# Designing a minibinder for a Methanocella DUF4258 protein

The target is a DUF4258 domain-containing protein from Methanocella.

Target sequence: MADFHRYPIKLSGHAAERLGERFKLYDEDEIRHYIKNAEVVDPFGKEGSIGILQCRFGDRKLRFVCKISEKVLVVITVEEY

Starting binder: MSEKEEIIKRVLEIREKIESAKNFEDVVRVMGKNPYDVADDLSELARRIRELGAFSEKEIEELESIIKRTKRKLYKILNAHLDELANQ

The predicted pose of the binder on its target:
């Protein structure tokens, strides 16, 4: 299992925009907290493949669609589940 | 047409169109909207399937499997698009 908890987190422009617009999450430390405490609902495979993390956000669920590339956790998009 | 039939038709239509798509531009061409919005549409359909209460357990399993696979292809297309933008 990849130890993504130690990796820097990079948000795509789309993911950052969606977090702000739909969820009013602008603070990188708060976003990082959600991501680091999220459950893995679709595990990361080899370098650069897609994984999905999920956390609770009030009564809602957020899914972070991510990849691990060069020891960076890249958030491709964010969805409400 | 019933709401159940509408949902099934829409899931299968999206699956068929996305199966033919090779990249971000293809999705825009076949769907008339960007891949992020298509993924949102699939998530909403999955929510409607469970909320409607008209689907058997087997039907839910089959439709959610189709939605999951289709969303995974969309995510791969989105990831490839991000890599292209990063190299510009």
């Amino acid at each position: 299992m990849a130890d993504f908890h130690r990796y820097p987190i990079k948000l795509s422009g789309h993911a950052a925009e969606r977090l702000g617009e739909r969820f009013k999450l602008y603070d990188e430390d708060e976003i990082r907290h959600y991501i680091k405490n999220a459950e893995v609902v679709d595990p990361f495979g080899k370098e650069g493949s897609i994984g999905i993390l999920q956390c609770r956000f009030g009564d809602r669920k957020l899914r972070f669609v991510c990849k691990i590339s060069e020891k960076v956790l890249v958030v491709i998009t964010v969805e409400e589940y | 047409m019933s709401e159940k039939e509408e949902i099934i038709k829409r899931v299968l239509e999206i699956r068929e169109k996305i199966e033919s798509a090779k990249n971000f531009e293809d999705v825009v061409r076949v769907m008339g909207k960007n891949p992020y919005d298509v993924a949102d549409d699939l998530s909403e359909l999955a929510r409607r399937i469970r909320e409607l209460g008209a689907f058997s357990e087997k039907e839910i399993e089959e439709l959610e499997s189709i939605i999951k696979r289709t969303k995974r292809k969309l995510y791969k297309i989105l990831n490839a698009h991000l890599d292209e933008l990063a190299n510009q």

Nothing here was measured: every structure and every effect on binding is a model's prediction.

## Helix 4 and the target's strands

The binder's L82, on helix 4, packs against the target's S12 and I76. What verdict would you give L82K?

Prediction: strongly unfavourable. No reliable complex emerges, probably because lysine brings a charge against nonpolar I76. The starting binder remains the parent sequence.

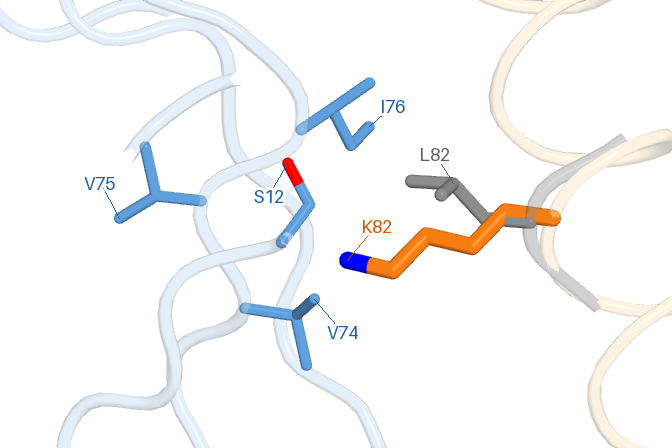
L82K overlaid on the parent's pose near the target's S12 and I76, with the old side chain gray, the new one orange and target residues blue. These views use one predicted model apiece and draw its polar contacts as dashes; the description keeps to bonds found in a majority of the models.

Imagine instead that L82A trims the same leucine. How would affinity compare?

Prediction: lower, with an uncertain pose. Alanine is nonpolar but presumably too short to cover the patch, and L82 stays.

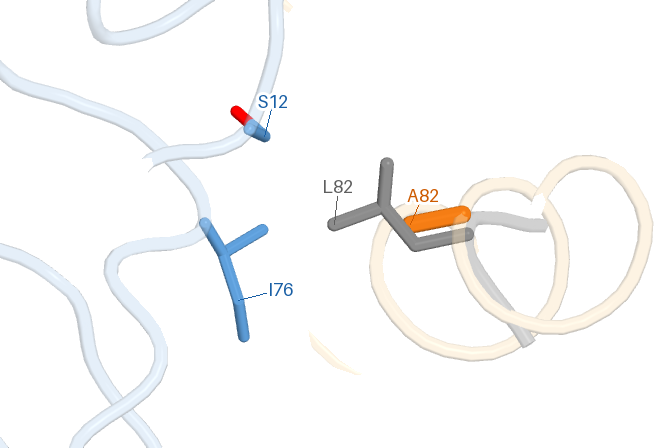
L82A beside the target's S12 and I76.

The binder's S43, K71 and Y75 all reach the target's E79, through a salt bridge from K71 and hydrogen bonds from the others. Y75 also rests on the target's I50, I52, V65 and E79. Is binding diminished in the variant with S43H, K71N and Y75N?

Prediction: yes, severely, and the parent stands. The binder finds no dependable position. Losing the ring and the charge pair could both matter, but their effects cannot be separated.

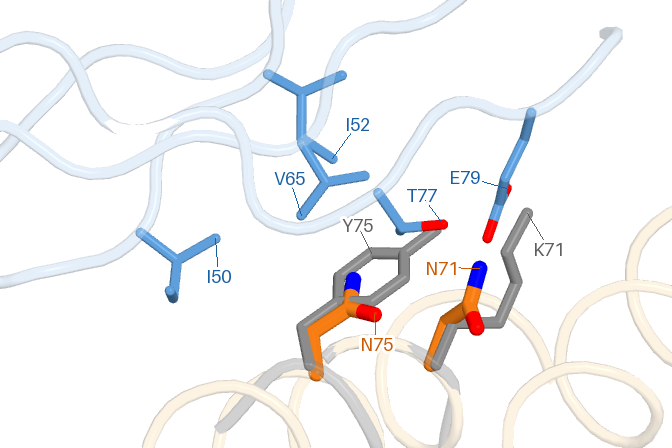
Y75N and K71N overlaid on the parent's pose near the target's I50, I52, V65 and E79.

A86, on binder helix 4, has no steady partner. Is binding lost with A86E?

Prediction: no, it is about the same, so the edit is left behind. E86 forms a salt bridge with the target's K10 and binder R72 meets target I50, while L82 leaves target I76. These changes may offset one another.

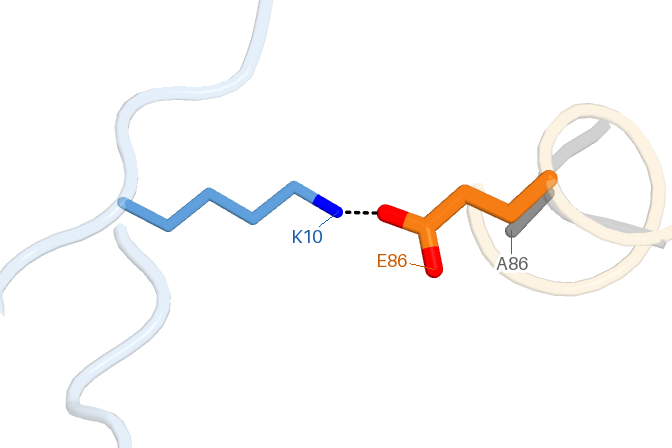
A86E beside the target's K10.

The binder's R47 grazes the target's E80 and Y81, K71 pairs with target E79, and L78 brushes target I76. Briefly: R47Y, K71M, L78V and binding?

Prediction: greatly impaired, with no trustworthy pose, so none is kept. Methionine cannot replace the salt bridge, though any of the three edits could contribute.

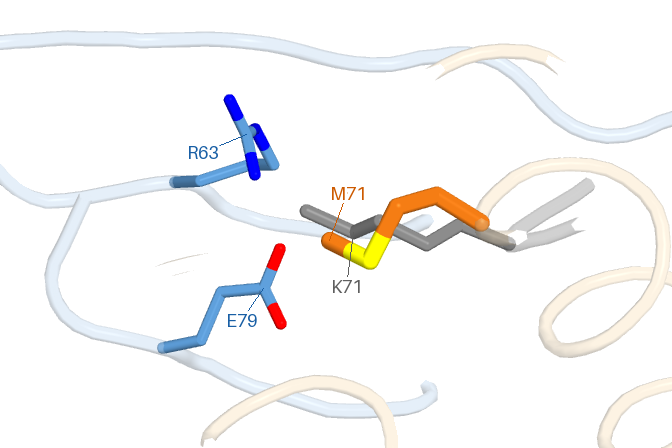
K71M near the target's R63 and E79.

Does L78M, changing only that leucine at the edge of the target's I76, reduce affinity?

Prediction: no, it raises it greatly, and this variant becomes the parent sequence. M78 packs against the target's I76 and T77, although binder S43 loses its hydrogen bond to target E79. The longer, flexible side chain probably reaches a surface that branched leucine cannot.

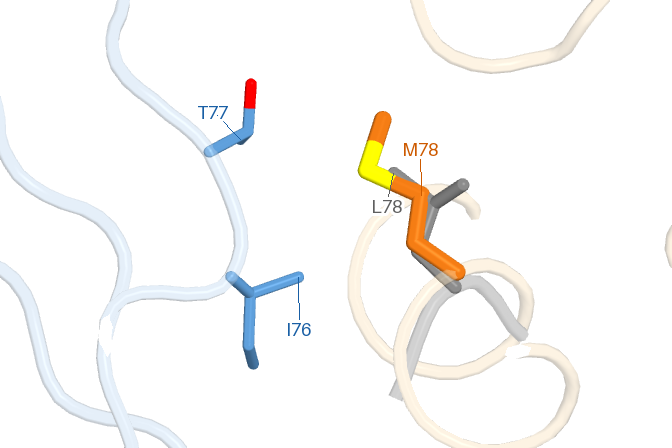
L78M beside the target's I76 and T77.

## Contacts along both helices

Y36, on binder helix 3, lies against the target's H14 and T77. What verdict would you give Y36R?

Prediction: strongly unfavourable, so Y36 stays. No convincing complex forms. Arginine likely matches the ring's packing poorly, and it brings positive charge near the target's R18.

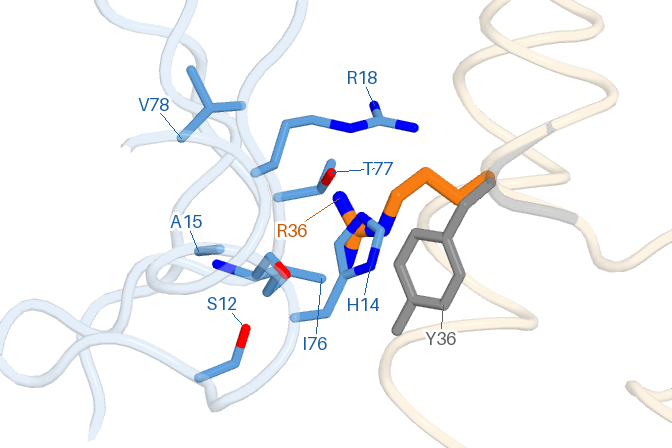
Y36R overlaid on the parent's pose near the target's H14, R18 and T77.

D83, on binder helix 4, forms a salt bridge with the target's K67. Imagine a variant differing only by D83Q. How would affinity compare?

Prediction: roughly unchanged, and the parent keeps D83. Glutamine only skims K67, suggesting that this charge pair contributes little.

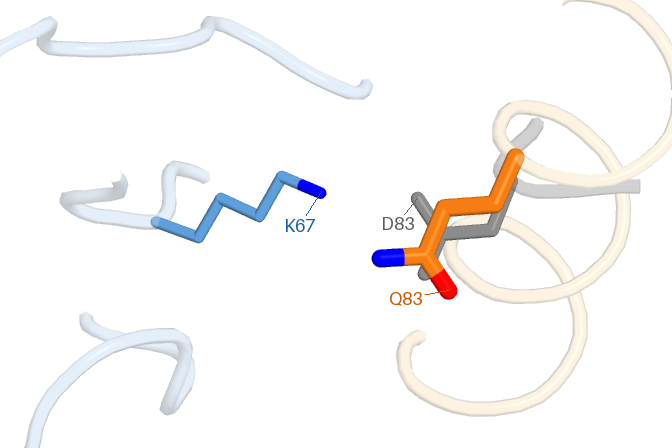
D83Q beside the target's K67.

The binder's A39 grazes target E79. R72 pairs with target D42 and hydrogen-bonds to the target's I50 backbone. Binder N79 hydrogen-bonds to target K67 and packs against it and I76. Is binding diminished with A39Y, R72T and N79L?

Prediction: yes, sharply, and all three are dropped. The pose is unreliable. Crowding by tyrosine and lost polar contacts are both possible causes.

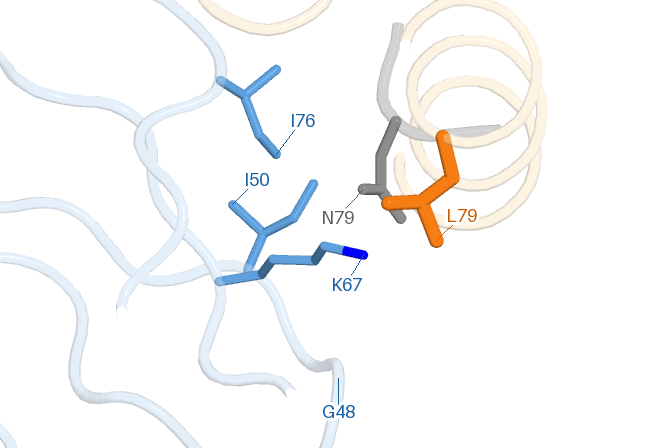
N79L near the target's I50, K67 and I76.

The binder's Y36 covers the target's H14 and T77, Y75 covers I50, I52, V65 and E79, and L82 covers S12 and I76. Is binding lost with Y36P, Y75W and L82K?

Prediction: yes, it declines steeply, and the parent stands. No secure pose is found. L82K was already damaging alone, so this says little about the helix-straining proline or the bulkier tryptophan.

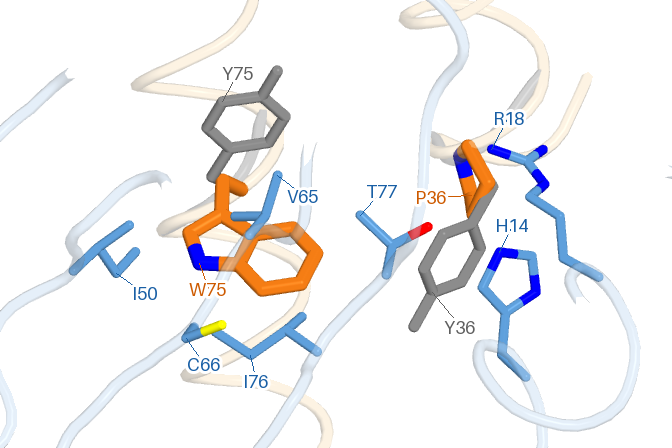
Y75W and Y36P overlaid on the parent's pose near the target's H14, I50, V65 and T77.

K76, on binder helix 4, only brushes the target's I50. Briefly: K76M and binding?

Prediction: essentially no effect, so K76 stays. Methionine is just as distant, and is probably too peripheral to matter. Elsewhere, binder R72 packs on target I50, K71 nears the like-charged target R63, and M78 slips off target I76.

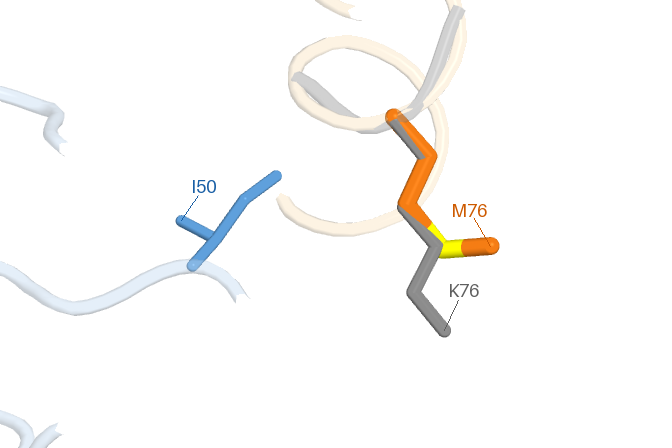
K76M beside the target's I50.

## Helix 3 beside the target's H14 and E79

Does Y36S, removing the binder's ring from the target's H14 and T77, reduce affinity?

Prediction: yes, and the parent is unchanged. S36 hydrogen-bonds to both residues and touches target R18, while binder D37 gains salt bridges with the target's R18 and R22. However, binder R72 loses target D42, and both it and Y75 lose their hold on target I50. The new polar contacts apparently cannot make up for the ring.

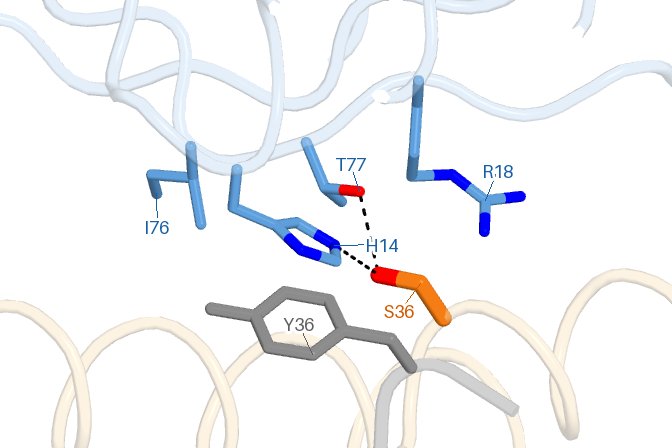
Y36S near the target's H14, R18 and T77.

A39, on binder helix 3, sits just at the edge of the target's E79. What verdict would you give A39S?

Prediction: favourable; binding goes up, and A39S joins the parent sequence. Serine hydrogen-bonds to E79, probably helping by adding a donor with little bulk. The gain comes despite binder Y75 leaving target I50 and M78 leaving target I76.

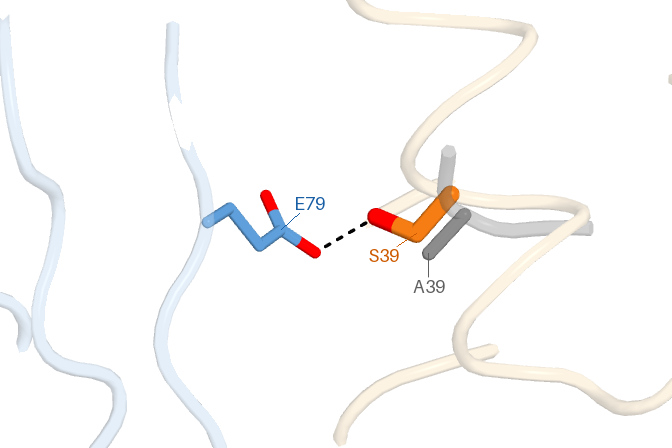
A39S beside the target's E79.

Imagine the new parent with only Y36K, replacing the tyrosine that rests on the target's H14 and T77. How would affinity compare?

Prediction: much lower, so the edit is discarded. The complex is poorly defined. Like arginine, lysine lacks the ring and may be repelled by the target's R18 and R22.

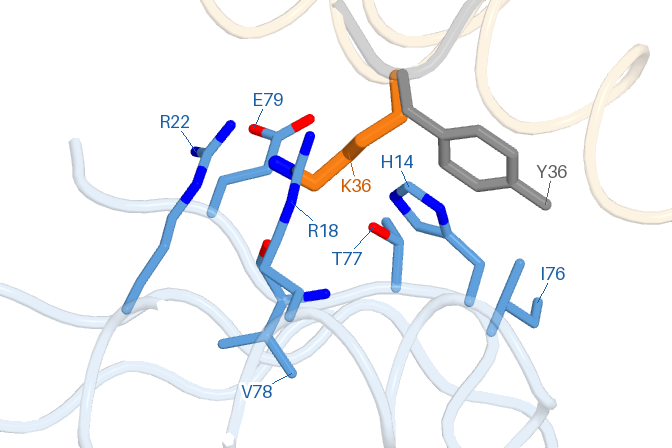
Y36K overlaid on the parent's pose near the target's H14, R18, R22 and T77.

Y36L puts an uncharged, branched side chain at the same site. Is binding diminished?

Prediction: yes, heavily, and tyrosine stays. L36 still packs on the target's H14 and T77 and adds a backbone hydrogen bond to R18. Binder N79 gains target I50, but M78 loses target T77 and L82 loses target S12. The ring may help seat both helices, though the contacts do not explain the size of the drop.

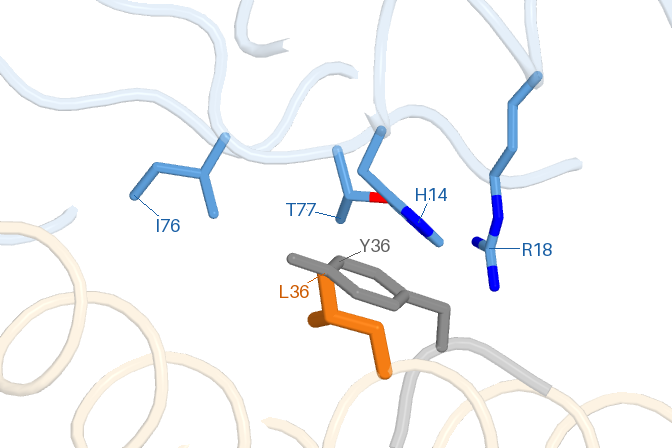
Y36L near the target's H14, R18 and T77.

In the parent, Y36 and M78 both touch the target's T77, Y36 also touches its H14, and L82 meets its S12. Is binding lost with Y36I, M78T and L82F?

Prediction: yes, it falls far, and none is retained. I36 packs on the target's H14 and R18, T78 merely grazes I76, and F82 shifts to H14, while binder Y75 regains target I50. Uncovering T77 may be costly, but no single edit can be blamed.

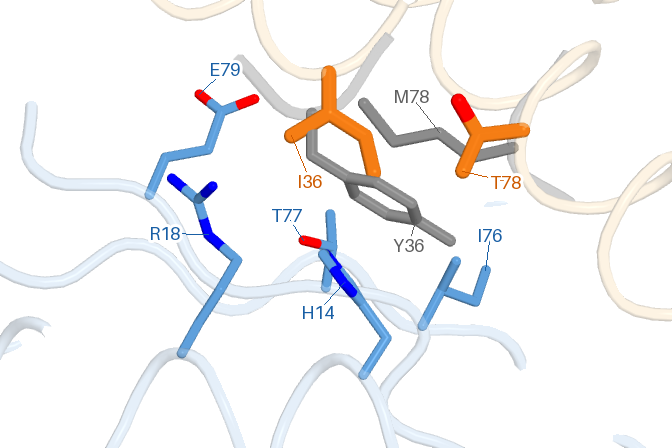
Y36I and M78T near the target's H14, R18, I76 and T77.

## The binder's loop and the face opposite target I50

N34, in a binder loop, has no steady partner. R72 binds the target's D42 and I50 backbone, and binder N79 contacts the target's K67 and I76. Briefly: N34D, R72M, N79S and binding?

Prediction: improved, and all three are carried forward. D34 makes no steady contact, M72 packs on target I50, and S79 keeps a hydrogen bond to target K67. Binder K68 takes over the salt bridge with target D42, while Y75 and M78 regain the target's I50 and I76 respectively. Fuller nonpolar packing is a plausible reason, but the credit belongs to the set.

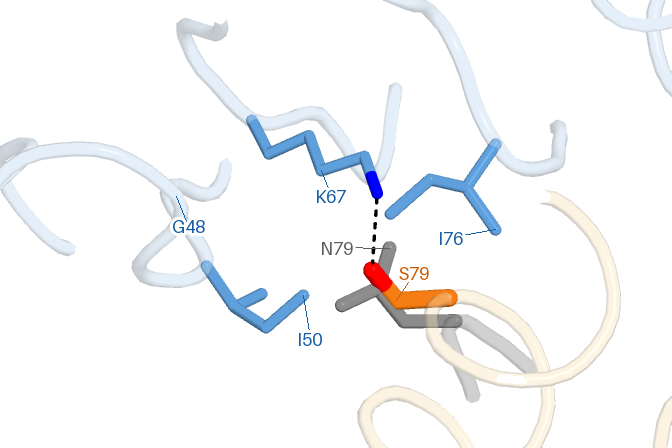
N79S near the target's I50, K67 and I76.

## The whole interface

This variant is the best overall. It carries N34D, A39S, R72M, L78M and N79S, and is predicted to bind far better than the starting binder, in a well-defined pose.

Final binder: MSEKEEIIKRVLEIREKIESAKNFEDVVRVMGKDPYDVSDDLSELARRIRELGAFSEKEIEELESIIKRTKMKLYKIMSAHLDELANQ

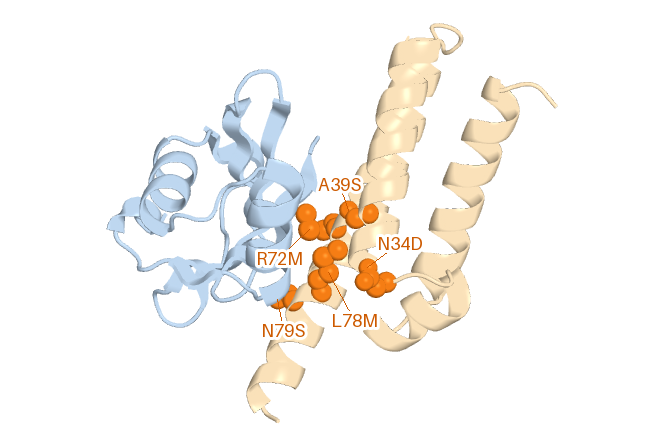
The final complex, with the target pale blue, the binder pale orange and side chains that differ from the start as orange spheres.

The predictions favour nonpolar cover for the target's strands: methionine at binder position 78 against I76 and T77, and leucine at 82 against S12 and I76. Binder Y75 and M72 add packing around target I50, though neither is tested alone. Position 36 favours tyrosine against the target's H14 and T77 over every alternative tried.

Around this core, the predictions favour a small hydrogen-bond donor at binder position 39, which joins K71 and Y75 at the target's E79. The best design also pairs binder D40 with target R18 and R22, K68 with target D42, and S79 and D83 with target K67. The salt bridges from binder positions 83 and 86 make little predicted difference. What the predictions discourage most clearly is positive charge or a shortened side chain at binder positions 36 and 82.